Engineer: The target is the lysozyme inhibitor LprI-like N-terminal domain-containing protein from Chromobacterium alticapitis.

Target sequence: MRWPGMGKLGWIGMAGGWLMAASSVLAGPEQPEYQCGQQYRTTQDISDCLGKVVDNLELELTRYLEAAQRRIDRENDKKPDLQGEQAAWRQCVSAHCGDAYDYWRDGSIPYIEAPLCSIRLARERTHHIWEAFLTYPDSTPPLLPEPQL

Starting nanobody, numbered sequentially: DVQLVESGGGSVQAGGSLRLSCAASGKTSGIFGMGWFRQAPGKEREGVAAGNIVNGSTYYADSVKGRFTVSLDNAENTVYLQMNSLKPEDTALYYCAAALRYSSELLRPSKYDYWGQGTQVTVSS

Folding the sequences together gives this model.
Amino acid sequence: MRWPGMGKLGWIGMAGGWLMAASSVLAGPEQPEYQCGQQYRTTQDISDCLGKVVDNLELELTRYLEAAQRRIDRENDKKPDLQGEQAAWRQCVSAHCGDAYDYWRDGSIPYIEAPLCSIRLARERTHHIWEAFLTYPDSTPPLLPEPQL
Amino acid sequence: DVQLVESGGGSVQAGGSLRLSCAASGKTSGIFGMGWFRQAPGKEREGVAAGNIVNGSTYYADSVKGRFTVSLDNAENTVYLQMNSLKPEDTALYYCAAALRYSSELLRPSKYDYWGQGTQVTVSS
């Protein structure tokens, strides 16, 4: 056989592992940003569609932040500052995604890099808020579902 | 931080034109959108015109479509609002704003993180 490792396990193993990791690293067919690339032809239309994905993810993040704040408020002696934390996070997103855009701007797809950067960071942020404030150390169900990465 | 300085406001008769400018300074590399908002006395601040700096898309309130044009000068970190065929109902304090987050909803004030002090536009009959 010309490539026995590739013929039997190389592709299947990599594809299987990548499909599970692709929903956390690269957009898969189930994620709305993948649909932007499937349904639109121009870079402007694709990047406008990606902007709507960012807007929806920020609505979801807000929902998780509000639930986290309600839980914190029920414990009178605890004073995390989620509003201040979110302001710092927005500064981080702007700095990182701005730098990533500037670094790649002369490459092949600069106009989608900015919204894709924001999408990844918003999902990670929502998951961090969920993990930190909306779960329990035992088997009690979380206050909200685990957000998709 | 980002500082925004508006200029170009003033008084004009109905049917006239004005051009507003907004210069951004400071750490501007993370700005993805800039917009113009206005507030008349006793009214809420409303989106007028905005642009996505990355893809060049522009957005206009229905009340100004065809009369106002937003344009961006990335080399000068400046956004402009060309206002033609001005009407007395355009009288307001006009604000420039900058968004640190990518969005398709750039006429919404809640999408903006930095605001200028405003420049007055007065349109007399």

Analyst: All structures and effects on binding described here are computed by a structure prediction model, not measured in a laboratory.

Engineer: What does S104A in the binder's CDR3 do?

Analyst: S104 rests against target G51 and K52 and hydrogen-bonds to target D55 through both backbone and side chain. Predicted binding is improved, so S104A enters the baseline. Alanine keeps the packing and the backbone bond, suggesting that a methyl suits this close approach to the helix better than a hydroxyl.

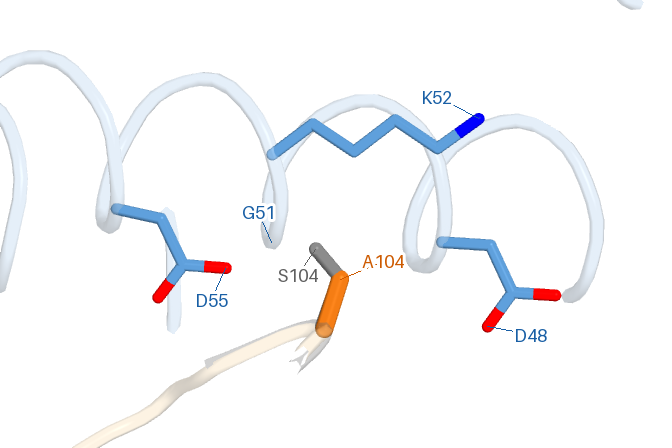
S104A beside target G51, K52 and D55, with the old side chain gray, the new one orange and target residues blue. Dashes in these pictures mark polar contacts in a single prediction; the text counts only contacts that most of the models share.

Engineer: How about Y102L, in the same loop?

Analyst: Y102 lies against target G51, A114 and P115 and hydrogen-bonds to the backbone of target S47. The result is a large predicted loss, with no reliable placement of the binder. Leucine probably cannot replace the ring's broad surface.

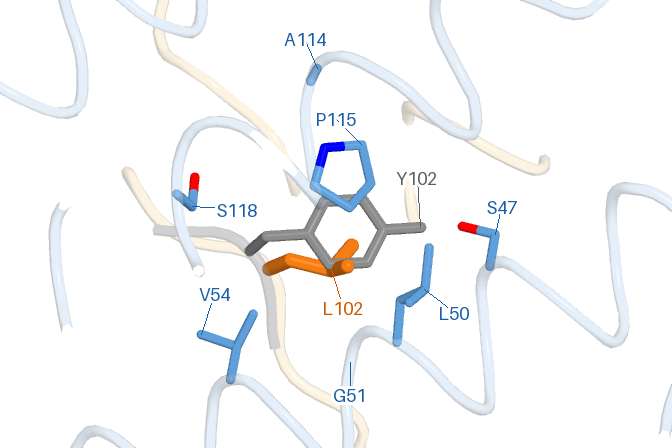
Y102L near target S47, G51, A114 and P115.

Engineer: And F32L+L100V+Y114E?

Analyst: F32 in CDR1 covers target C97, G98 and A114. In CDR3, L100 meets target S94, and Y114 grazes target Q91. The combination is computed to be strongly unfavorable. L32 retains only target A114, V100 still meets S94, and E114 hydrogen-bonds to Q91. Binder G30 loses its backbone bond to target S94. Thinner packing may outweigh the contacts gained, but no single mutation can be blamed.

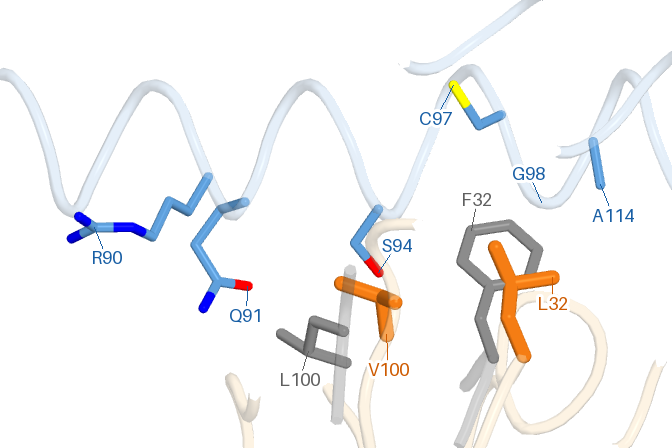
F32L and L100V near target S94, C97, G98 and A114.

Engineer: What happens with R101M?

Analyst: Binder R101 forms a salt bridge with target E58 but also presses against the like-charged target R90. Methionine brings a predicted gain and joins the baseline. It nestles among target V54, E58, W89, R90, V93 and S118. This partly hydrophobic pocket seems to prefer a flexible, neutral chain, which also removes the repulsion.

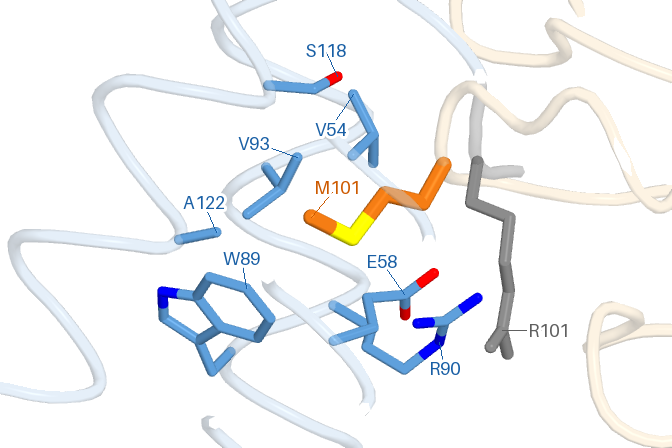
R101M among target V54, E58, W89, R90 and V93.

Engineer: Where does S29N+I53S+N55D take us?

Analyst: S29 in CDR1 only brushes target G98, D99 and D102. In CDR2, I53 has no consistent partner, while N55 touches target Q44 and hydrogen-bonds to S47 and D48. Predicted binding is essentially unchanged, and the baseline stands. N29 bonds to target D99 and D102, but D55 keeps only target S47, and binder S57 loses its bonds to target Q44 and D48. Gains and losses may cancel.

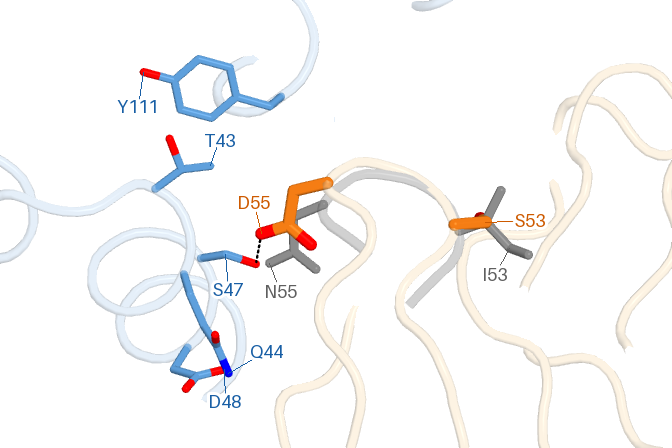
N55D and I53S, shown with target Q44, S47 and D48.

Engineer: What about F32M alone?

Analyst: In this baseline, binder F32 sits against target C97. The swap makes no clear difference to predicted binding and is not kept. Methionine reaches target C97 and A114, while binder Y102 loses contact with the latter. A ring appears dispensable here.

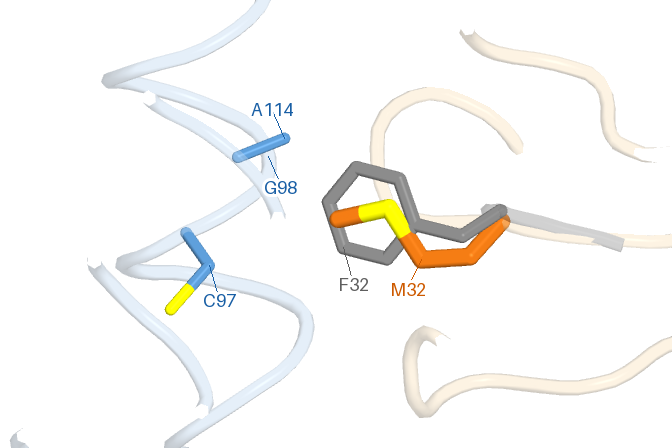
F32M beside target C97, G98 and A114.

Engineer: How does Y102L fare with M101 beside it?

Analyst: The tyrosine still spans target G51, A114 and P115. Predicted binding is again sharply reduced. Leucine touches target L50, G51 and P115, but binder F32, V54 and A104 each lose a contact. The ring may help seat all three loops.

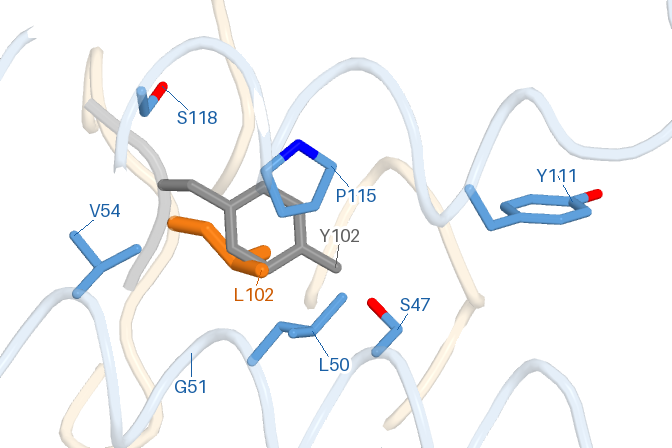
Y102L near target L50, G51 and P115.

Engineer: What comes of N55L+M101K+Y114T?

Analyst: Binder N55 bonds to target S47 and D48, M101 fills its pocket, and Y114 bonds to target Q91. This round is a large predicted loss, and no dependable complex emerges. Lysine would return positive charge beside target R90, and leucine cannot make asparagine's side-chain bonds, though neither effect is isolated.

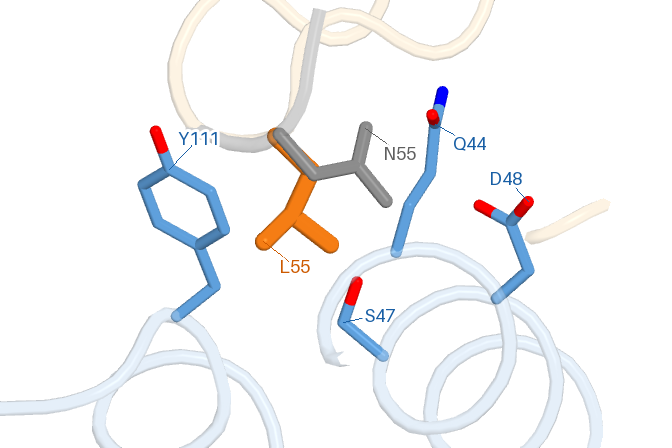
N55L laid onto the earlier design's pose, near target Q44, S47 and D48.

Engineer: And I31V+N55Y+D113E?

Analyst: Binder I31 skims target S94, N55 has its bonds to target S47 and D48, and D113 pairs with target R90. Predicted binding stays about level, so none is carried forward. V31 and E113 behave like their predecessors. Y55 spreads over target T43, I46, S47, L50 and Y111 and bonds to the backbone of I112. That packing may merely offset the hydrogen bonds lost around target D48.

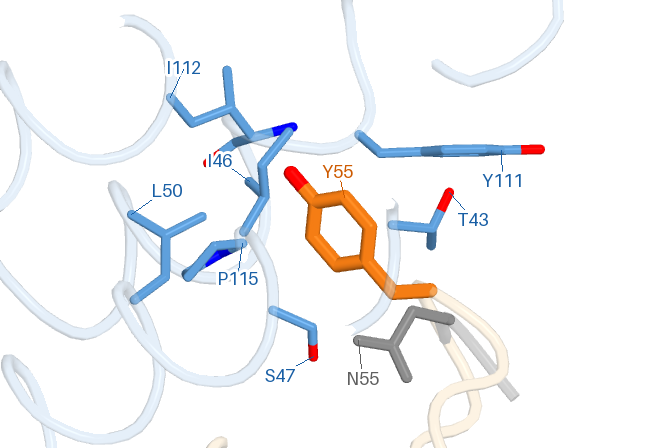
N55Y among target T43, I46, L50, Y111 and I112.

Engineer: What does E105L change?

Analyst: Binder E105 makes a backbone hydrogen bond to target D55, while its negative charge lies close to that aspartate. Predicted binding is about the same, and the baseline holds. Leucine still touches target D55 and removes the repulsion, but the backbone bond disappears, perhaps an even trade.

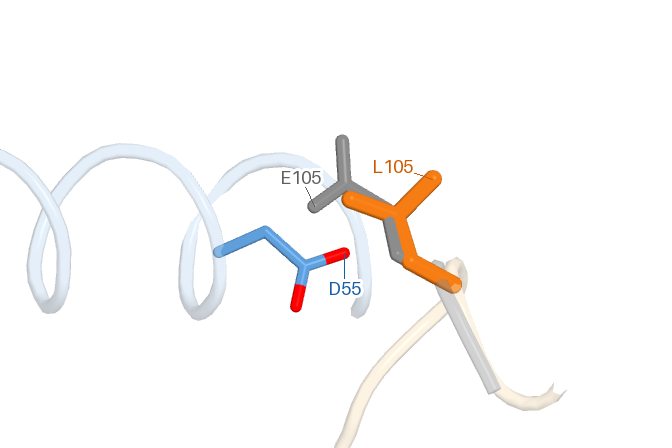
E105L beside target D55.

Engineer: How does S103P turn out?

Analyst: Binder S103 hydrogen-bonds to target D55. Proline is computed to be highly unfavorable. It merely grazes target G51, and binder A104 and E105 also lose their backbone bonds to target D55. Lacking a hydroxyl and a backbone NH, the rigid residue likely disrupts the loop's grip on this aspartate.

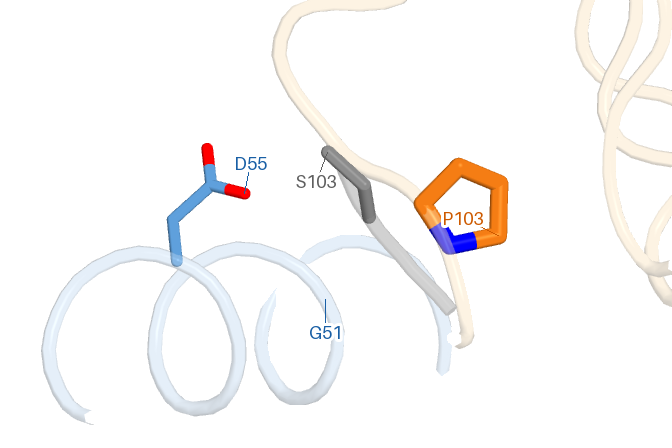
S103P near target G51 and D55.

Engineer: What about F32Y+M101L+Y102K?

Analyst: Binder F32 contacts target C97, M101 occupies the pocket by target W89, and Y102 covers target G51, A114 and P115. Predicted binding is greatly reduced, and the binder's position becomes uncertain. Replacing the tyrosine is a plausible cause, given the earlier rounds, but the other mutations may contribute.

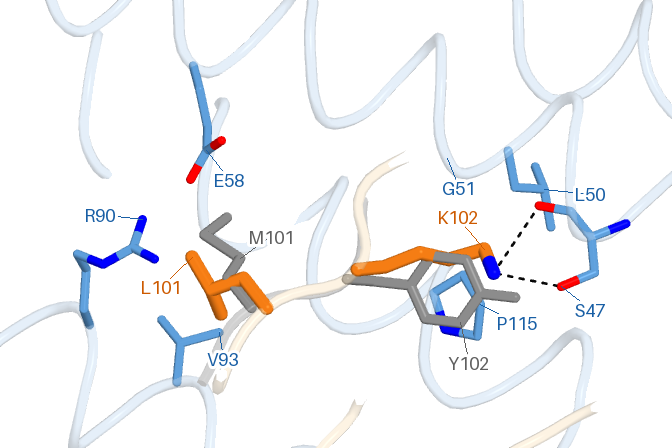
Y102K and M101L near target G51, R90, V93 and P115.

Engineer: And Y102N by itself?

Analyst: That replaces the same ring over target G51, A114 and P115. It gives a predicted loss, though a smaller one than leucine. Asparagine keeps only target P115, and binder A104 loses target G51, again pointing to the ring's coverage. The contacts do not explain why leucine fares worse.

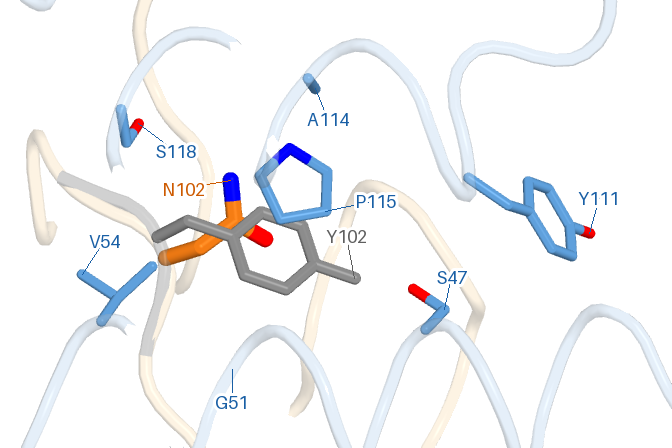
Y102N near target G51, A114 and P115.

Engineer: What does M101S do?

Analyst: Binder M101 reaches in among target V54, W89, V93 and their neighbors. With serine, predicted binding is reduced. It hydrogen-bonds to target E58 and R90 but leaves the pocket unfilled, and those bonds apparently cannot repay the lost packing.

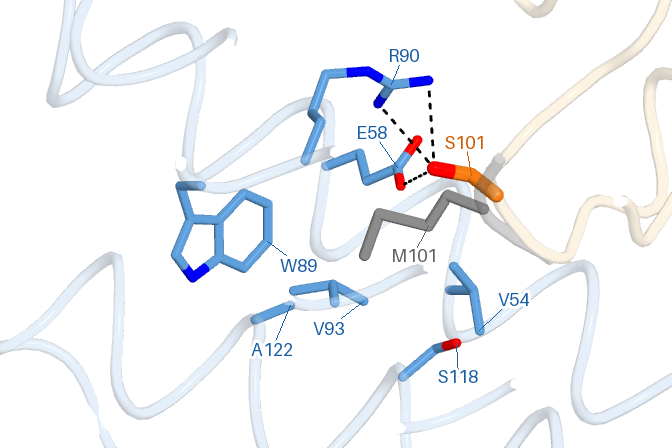
M101S among target E58, W89, R90 and V93.

Engineer: How do S29N+I53S+E105L behave together?

Analyst: Binder S29 lightly touches target G98, D99 and D102, I53 lacks a steady contact, and E105 sits against target D55. The combination is computed to be favorable and becomes the baseline. N29 hydrogen-bonds to target D99, D102 and the backbone of G98. S53 still has no steady partner, and L105 this time keeps the backbone bond to target D55. Added bonds and less repulsion may work together, but no mutation earns sole credit, since each has appeared in a neutral round.

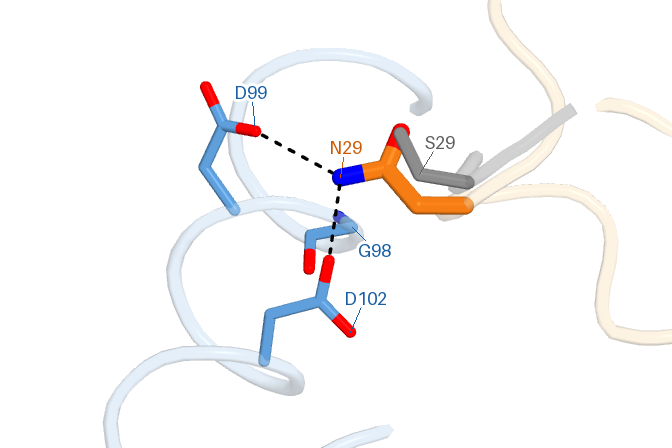
S29N beside target G98, D99 and D102.

Engineer: And K27G+Y102R+A104S?

Analyst: K27 in CDR1 touches target A95 and forms a salt bridge with D99. Binder Y102 covers its usual patch, and A104 rests on target G51 and K52. A large predicted loss follows, with no trustworthy arrangement of the complex. The mutations remove a salt bridge and the ring and undo an earlier gain, so any of them could contribute.

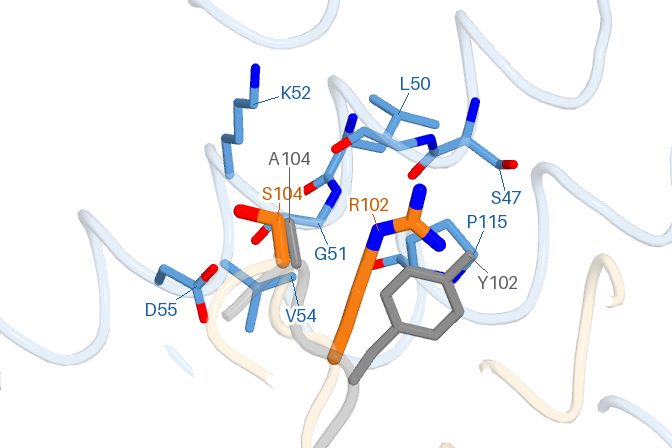
A104S and Y102R laid onto the earlier design's pose, near target G51, K52, D55 and P115.

Engineer: Which design is best overall?

Analyst: The one carrying S29N+I53S+R101M+S104A+E105L. Its predicted binding is greatly improved over the start, and its interface is modelled with confidence.

Final sequence: DVQLVESGGGSVQAGGSLRLSCAASGKTNGIFGMGWFRQAPGKEREGVAAGNSVNGSTYYADSVKGRFTVSLDNAENTVYLQMNSLKPEDTALYYCAAALMYSALLLRPSKYDYWGQGTQVTVSS

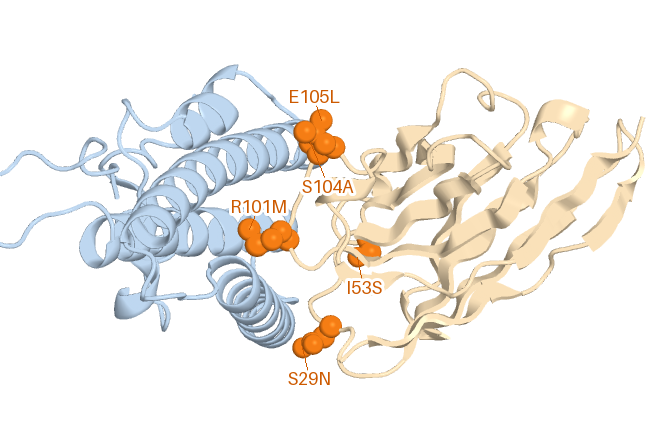
The whole final complex, with the target pale blue, the binder pale orange and side chains that differ from the start as orange spheres.

Engineer: So what does this target want from a binder?

Analyst: The predictions favor an interface centered on CDR3. They favor tyrosine at binder position 102, over target G51, A114 and P115, and methionine at 101, in the pocket by target W89 and V93. Around target D55, they favor serine at 103, alanine at 104 and intact backbone hydrogen bonds. Leucine at 105 helps only as part of a combination, alongside serine at 53 and asparagine at 29, which bonds to target D99 and D102.

Binder position 32 accepts phenylalanine or methionine, and 55 appears more tolerant than the core. The best design also keeps salt bridges from binder K27, K111 and D113 to oppositely charged target residues. The predictions argue against replacing binder Y102, putting proline at 103, or giving 101 a short polar side chain or a positive charge beside target R90.